Designing a nanobody against the bacterial ribonuclease P protein

The protein component of bacterial ribonuclease P works alongside RNA, and its surface is rich in lysine and arginine. At the site considered here, these long, positively charged side chains lie among aromatic and aliphatic ones, across both helices and strands. A binder must accommodate the charges and the nonpolar surface together, while repaying the cost of stripping water from any polar group it buries.

The target sequence is MDETFSLPERIRKKKEFDHLYKKGKRYRGKYFNLIYLSSASSFSRMAVVVSKKVGSAVKRNKIKRWIRTLFRRNKHLFKNPFDIIIIVKKEILEASWLKLQDDYCAAVESISKNNSSQ

The starting nanobody sequence is QVQLVESGGGLVQAGGSLRLSCAASGRTISDYSMGWFRQAPGKEREFVAAIWWPIDYTYYADSVKGRFTISRDNAKNTVYLQMNSLKPEDTAVYYCAADEEAYFIDEEEEYKYWGQGTQVTVSS

Predicted starting complex, target first:
């Protein structure tokens, strides 16, 4: 199973963010919100954004690594490729790794199910 | 406790330009997402432009993209909306909005703090 997270899998360009904000569906979760849309690529892509309210740059980078790890390890949960902006909320400070993993997997399964008729 | 005061509105001919300012007080807005919304008579308030602080991302409604530019000056605790190539359809009261927890920055429900509004009238 592919558990890498490479440059083509990263959403980085402004026009990609604009497209997702304009066309994407929205998911509100406890620890993060998602903006998502079926991808034109053969693989899923993501960006992670962490609010400064979460804490220091060191803490924000740690959380970015957690989210990227969850994406990397759970690519198989995407029933079809998605482009996803993952917006981390300050409530993540209350999360254990296990609860964060459960919430992430539930969210990915939810967006795959709810987006079946796109 | 953030107070927002818009200024720079007025009457302008179509094709003209205006620059709106939103001065903030009470708190430094460097950690806030800031948005501009507008409401024409008899219509619902609509999104115009926003700047999303965590990554300094700007987003615009399609009706204004390419003509309007949102910017901020953290030293002055102020957000600007530069409006060029104005059309009669841009006539509205323009509101500045802010929130430290705005995630979907084009949704007005995300914003807790609002200014009083400034009138922009574009004559044909």
């Amino acid at each position: 199973m592919d558990e890498t997270f490479s440059l083509p899998e990263r959403i980085r360009k402004k026009k990609e963010f604009d497209h997702l904000y304009k066309k994407g569906k929205r998911y509100r979760g406890k620890y993060f919100n998602l903006i998502y849309l079926s991808s034109a690529s053969s693989f899923s892509r993501m960006a992670v954004v962490v609010s400064k309210k979460v804490g220091s740059a060191v803490k924000r980078n740690k959380i970015k690594r957690w989210i990227r790890t969850l994406f990397r390890r759970n690519k198989h949960l995407f029933k079809n490729p998605f482009d996803i902006i993952i917006i981390v909320k300050k409530e993540i400070l209350e999360a254990s790794w296990l609860k964060l993993q459960d919430d992430y997997c539930a969210a990915v399964e939810s967006i795959s199910k709810n987006n079946s008729s796109q | 406790q953030v107070q927002l005061v818009e200024s720079g509105g007025g009457l302008v001919q179509a094709g003209g330009s205006l620059r709106l300012s939103c001065a903030a007080s009470g708190r430094t807005i460097s950690d806030y997402s800031m948005g501009w919304f507008r409401q024409a008579p008899g219509k619902e308030r609509e999104f115009v432009a926003a700047i999303w602080w965590p990554i300094d991302y700007t987003y615009y409604a399609d009706s204004v993209k390419g003509r309007f530019t949102i910017s901020r000056d953290n030293a002055k605790n102020t957000v600007y909306l530069q409006m060029n190539s104005l059309k009669p359809e841009d006539t509205a009261v323009y509101y500045c909005a802010a929130d430290e927890e705005a995630y979907f920055i084009d949704e007005e429900e995300e914003y807790k703090y609002w200014g009083q509004g400034t009138q922009v009238t574009v004559s044909s």

All structures and binding outcomes described here are predicted from models of the complex, not measured. Residues are numbered sequentially along each chain, without an antibody numbering scheme.

The starting nanobody engages the site mainly through two loops. CDR2 lies against target V49 and I87 and the helix bearing K14, F17, D18, Y21 and K22. CDR3 also reaches Y21 and presents acidic side chains to target R26 and R28. Each trial modifies the best design so far and is compared with it.

Trial 1 combines W53T in CDR2 with E101D and Y103D in CDR3, and is predicted to stabilize the complex. Binder W53 rests against target K52, which the smaller threonine only grazes. Shortening the acid at 101 moves its salt bridge from target K90 to K53. At 103, aspartate keeps the backbone hydrogen bond to target Y21 and the contact with I87, gives up K89, and gains a hydrogen bond to N33. An added negative charge plausibly suits this basic surface, but no substitution can be credited individually. All three are carried forward.

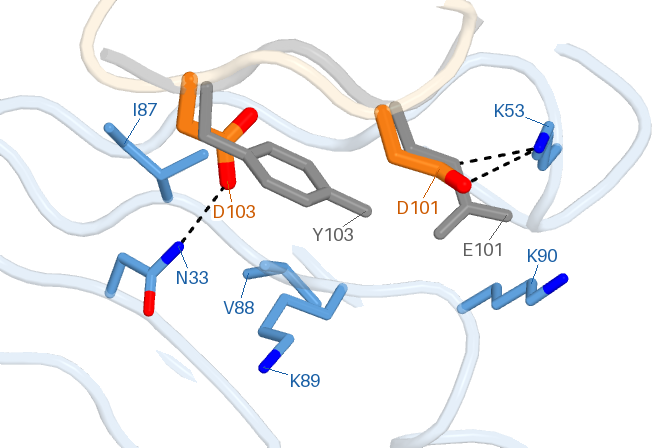
Binder substitutions Y103D and E101D near target N33, K53, I87 and K90, with old side chains in gray, new ones in orange and target residues in blue. Here and below, any dashes link polar atoms that lie close in one sampled model; the discussion ignores those that don't recur across predictions.

In trial 2, D106W in CDR3 is predicted to be very harmful. The aspartate forms a salt bridge with target R26, whereas the tryptophan variant cannot be placed reliably on the target. Lost charge pairing is a likely cause, and the bulk of the ring may add to it.

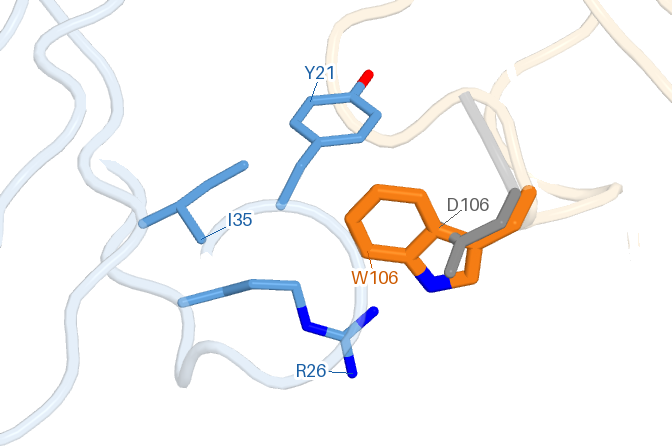
Binder D106W beside target Y21, R26 and I35.

Trial 3 makes the neighboring substitution I105P, and the variant is predicted to bind much worse. Both isoleucine and proline contact target Y21, so the contacts do not explain the loss. Proline restricts the backbone and lacks an amide hydrogen, which may disturb this stretch of CDR3.

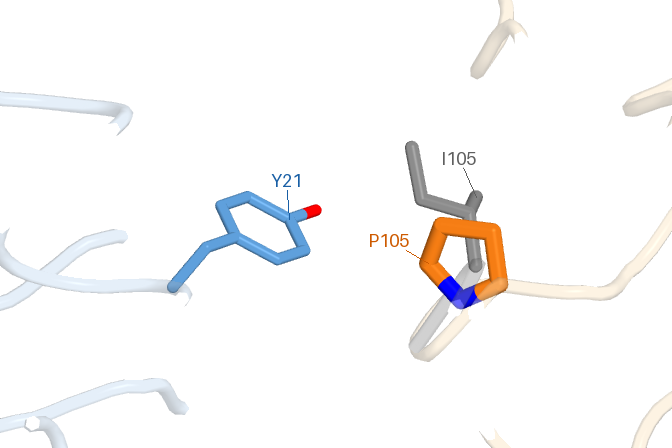
Binder I105P beside target Y21.

E110R, in trial 4, is predicted to destabilize the complex. This CDR3 glutamate pairs with target R28, and the substitution puts a positive charge near that same arginine. Exchanging attraction for repulsion probably accounts for the result.

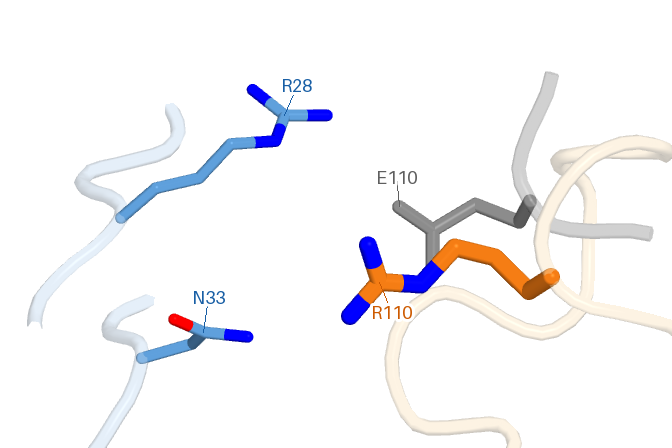
Binder E110R near target R28 and N33.

Trial 5 tests I105L, which is predicted to be harmful. Leucine still lies against target Y21 and has the same size as isoleucine, but it branches one carbon farther from the backbone. Taken with the proline result, this suggests that the position depends on shape as well as nonpolar character.

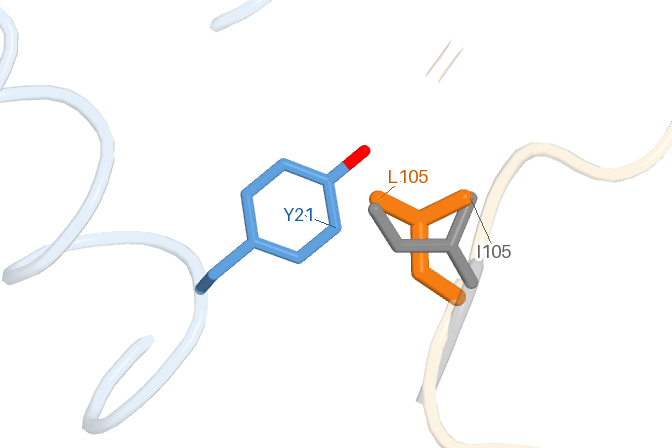
Binder I105L beside target Y21.

Trial 6 joins S30R in CDR1 to F104I and I105T in CDR3, and is predicted to destabilize the complex severely. Beforehand, binder S30 skims target K52, F104 spreads over R26, R28, N33 and I35, and I105 meets Y21. Afterward, no dependable binding arrangement emerges. Losing a flat ring, making 105 more polar and adding a positive charge near a lysine could each contribute.

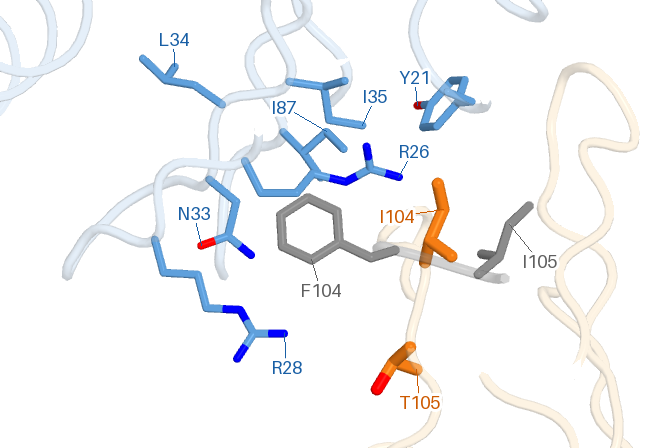
Binder F104I and I105T with target Y21, R26, R28, N33 and I35.

With Y57N, T58I and Y59K together in CDR2, the design in trial 7 is predicted to bind far worse. The original tyrosines cover the target helix around F17, D18 and Y21. N57 keeps a hydrogen bond to target D18 but loses the ring contacts, I58 lacks the backbone hydrogen bond to K14, and K59 brings a like charge near R26. Binder framework residues D62 and K65 also lose their salt bridges to target K22 and D18, and binder I55 leaves V49. A new contact between binder W52 and target F17 evidently does not compensate.

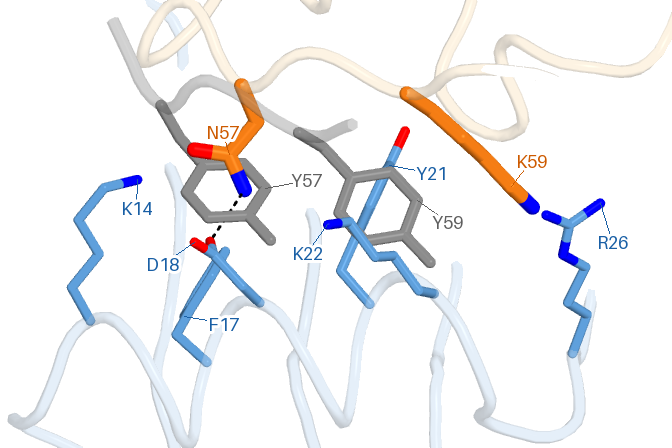
Binder Y57N and Y59K among target K14, F17, D18, Y21, K22 and R26.

Trial 8 changes only one of those positions, with Y59N, and is predicted to be harmful. Tyrosine lies against target D18 and Y21, while asparagine makes only glancing contact with Y21 and K22. Binder Y57 and T58 lose hydrogen bonds involving the backbone, and K65 comes near the like charge of target K22, although I105 gains a backbone hydrogen bond to Y21. The ring at 59 may therefore help seat its neighbors.

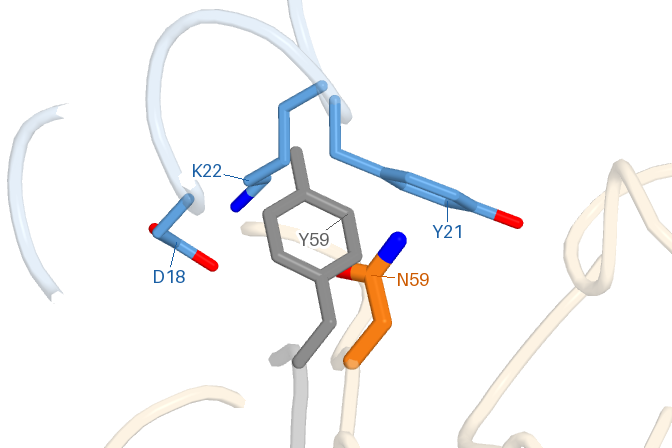
Binder Y59N near target D18, Y21 and K22.

In trial 9, the Y57W variant is predicted to bind worse. Tryptophan still covers target F17 and Y21 and hydrogen-bonds to D18, but it loses tyrosine's bond to the D18 backbone. Binder W52 and I105 gain interactions with target F17 and Y21, while I55, T58 and K65 lose theirs with V49, K14 and D18. The larger ring seems to shift the loop's fit against the helix.

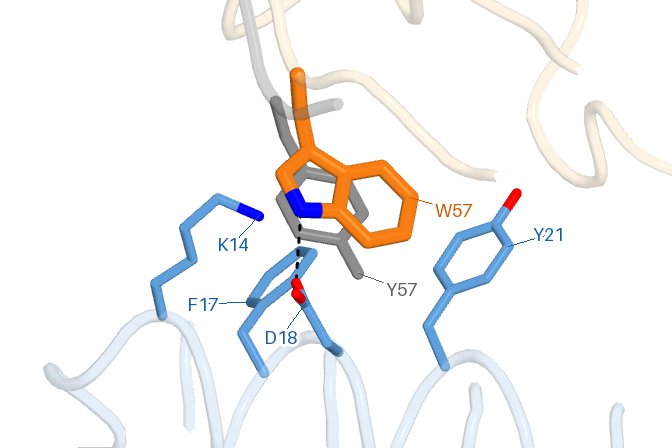
Binder Y57W with target K14, F17, D18 and Y21.

Trial 10 introduces W52F in CDR2 and is predicted to be helpful. In the best design so far, the tryptophan touches target Y21, V49 and I87. Phenylalanine keeps V49 and I87 and releases Y21, while binder Y57 gains contact with target K14. A smaller, wholly nonpolar ring may suit these aliphatic side chains and leave room for the loop to settle. F52 is carried forward.

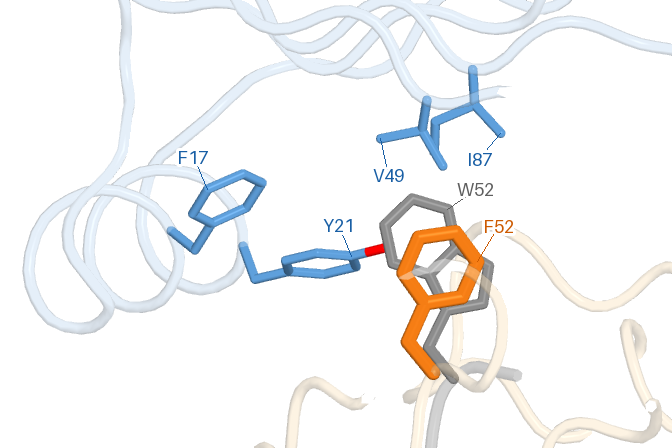
Binder W52F among target F17, Y21, V49 and I87.

The combination of F52W, D101E and D103L in trial 11 is predicted to be severely harmful. Before the change, binder F52 covers target V49 and I87, D101 pairs with K53, and D103 hydrogen-bonds to N33. The variant has no well-defined position on the target. Two substitutions restore starting residues, and leucine at 103 offers neither a charge nor a side-chain hydrogen bond, but their effects cannot be separated.

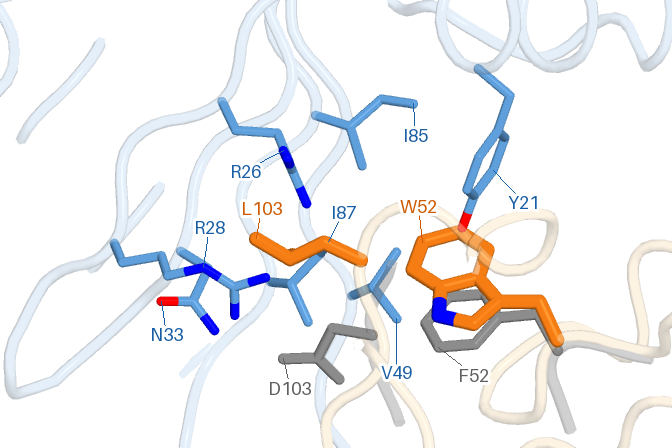
Binder D103L and F52W with target Y21, N33, V49 and I87.

Trial 12 brings together F52W, Y59V and D106R, which are predicted to destabilize the complex greatly. W52 adds contacts with target F17 and Y21, but binder I55 loses V49, and Y57 loses K14 and its bond to the D18 backbone. V59 retains only target Y21, whereas tyrosine also reaches D18 and K22. R106 abandons the salt bridge to target R26 and lies against the positively charged K22. Lost helix coverage and charge repulsion may both contribute.

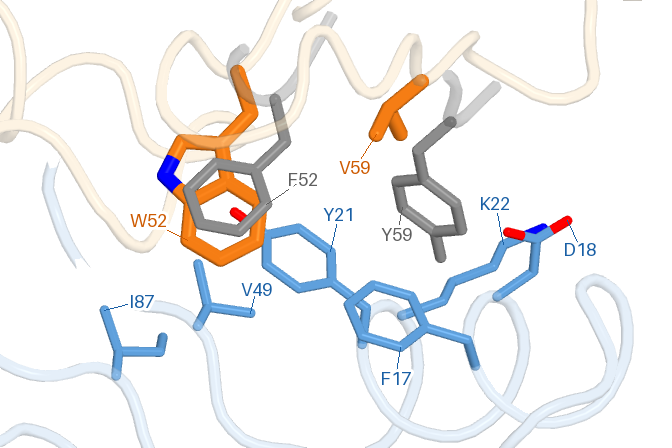
Binder F52W and Y59V near target F17, D18, Y21, K22, V49 and I87.

In trial 13, a design carrying F52T, E100G and D101H is predicted to bind much worse. The substitutions remove the ring over target V49 and I87 and both acidic residues beside K53, where binder E100 makes a backbone hydrogen bond and D101 a salt bridge. The modeled placement becomes uncertain. Reduced nonpolar contact, lost charge and a more flexible CDR3 are all possible causes.

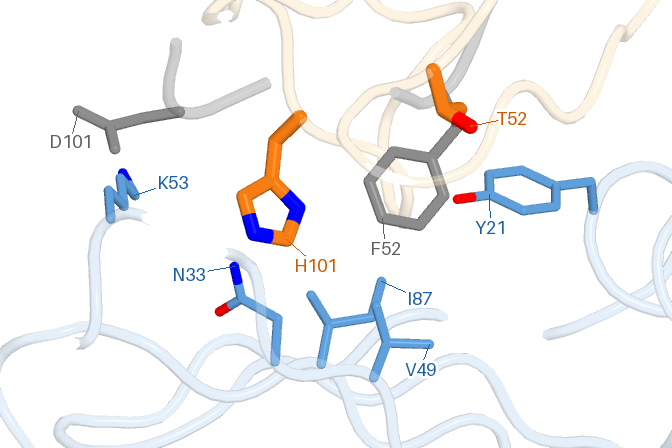
Binder D101H and F52T, laid onto the earlier design's pose, with target Y21, N33, V49, K53 and I87.

Trial 14 makes D106I alone, and this is predicted to be very harmful. Isoleucine cannot replace the salt bridge to target R26, and the variant finds no convincing fit. Since both isoleucine and the much larger tryptophan fare badly here, loss of the aspartate is a better explanation than bulk alone.

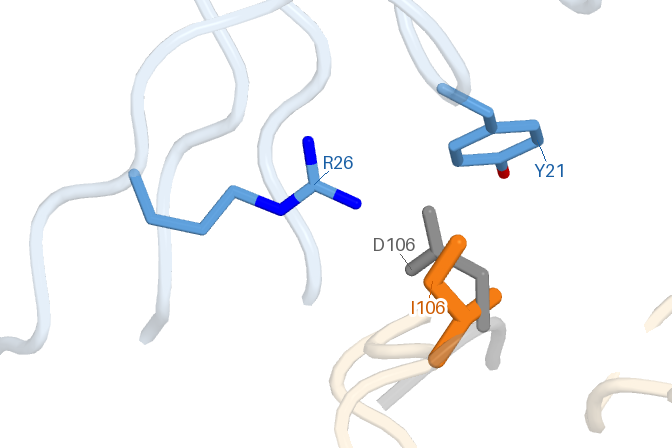
Binder D106I beside target Y21 and R26.

Y57N on its own, in trial 15, is predicted to destabilize the complex sharply. Tyrosine spans target K14, F17, D18 and Y21 and hydrogen-bonds to both the side chain and backbone of D18. Asparagine keeps only the K14 contact, and binder Y59 loses its packing against K22. A small polar group apparently cannot stand in for a ring with a well-placed hydroxyl.

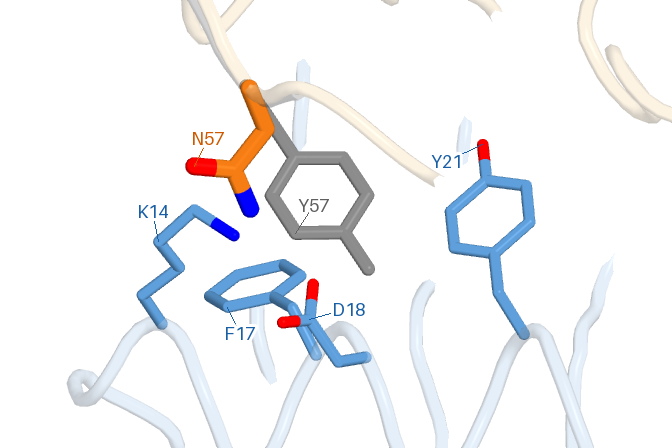
Binder Y57N with target K14, F17, D18 and Y21.

Trial 16 combines Y57D, D106S and E107T, and the variant is predicted to bind far worse. It removes the ring from the target helix, along with the acids through which binder D106 pairs with R26 and E107 with R26 and R28. No trustworthy model of the complex results. This agrees with the single substitutions at 57 and 106, but leaves the separate role of E107 unresolved.

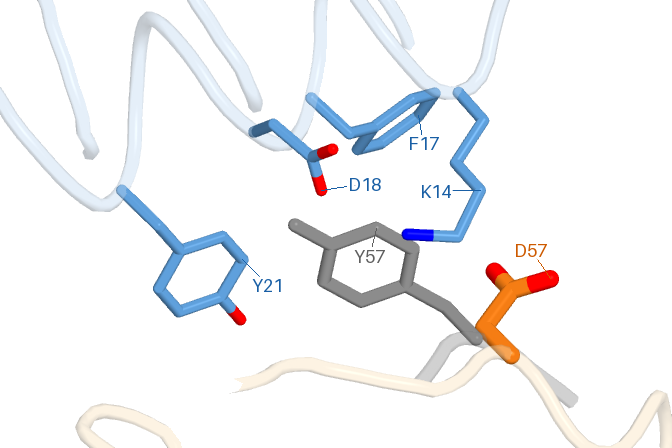
Binder Y57D, laid onto the earlier design's pose, with target K14, F17, D18 and Y21.

In trial 17, D31T in CDR1 is predicted to be harmless, with no clear gain. Aspartate only brushes target K52, and threonine has no persistent contact with the target. This acid probably sits too far out to contribute much, and the substitution is not retained.

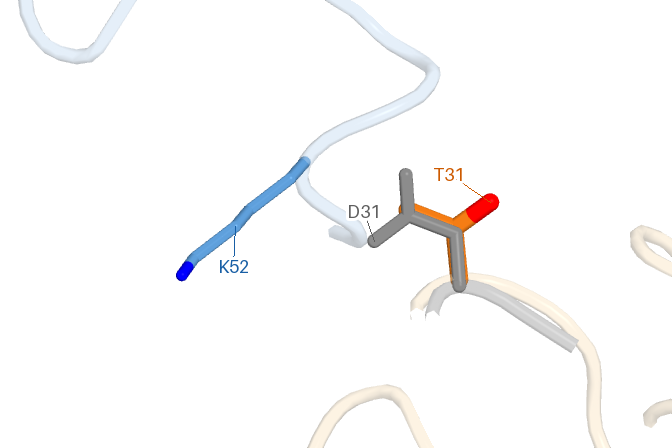
Binder D31T near target K52.

The best design overall is that of trial 10, carrying W52F, W53T, E101D and Y103D. It has a confidently modeled interface and is predicted to bind far better than the starting nanobody.

Its sequence is QVQLVESGGGLVQAGGSLRLSCAASGRTISDYSMGWFRQAPGKEREFVAAIFTPIDYTYYADSVKGRFTISRDNAKNTVYLQMNSLKPEDTAVYYCAADEDADFIDEEEEYKYWGQGTQVTVSS

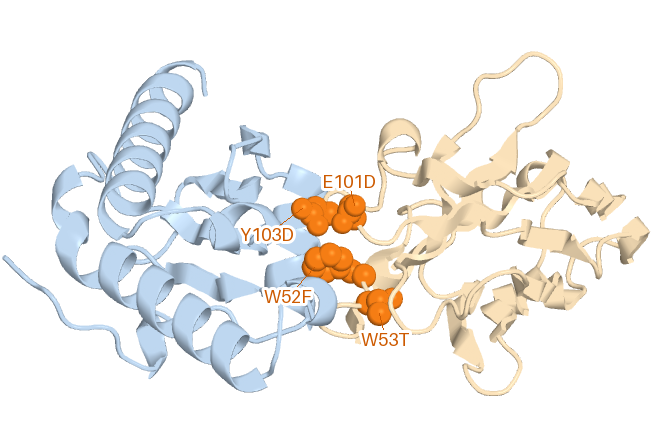
The whole final complex, with the target in pale blue, the binder in pale orange and side chains that differ from the start as orange spheres.

For this target, the predictions favor closely fitted nonpolar contacts flanked by acidic side chains. On the binder, they favor phenylalanine at 52 over target V49 and I87, tyrosines at 57 and 59 along the helix from K14 to K22, and isoleucine at 105 against Y21. They also favor aspartate at 106 facing target R26 and glutamate at 110 facing R28. Binder T53, D101, D103, F104 and E107 belong to the preferred design, with the last four making clear target contacts, but each is varied only in combination and its individual importance is less certain.

The predictions argue against removing the acid at 106, placing a positive charge at 110, shrinking either tyrosine to a small polar residue, enlarging the ring at 52 or 57 to tryptophan, or replacing I105 with leucine or proline. They favor charge that meets a specific partner and side chains shaped to the space available.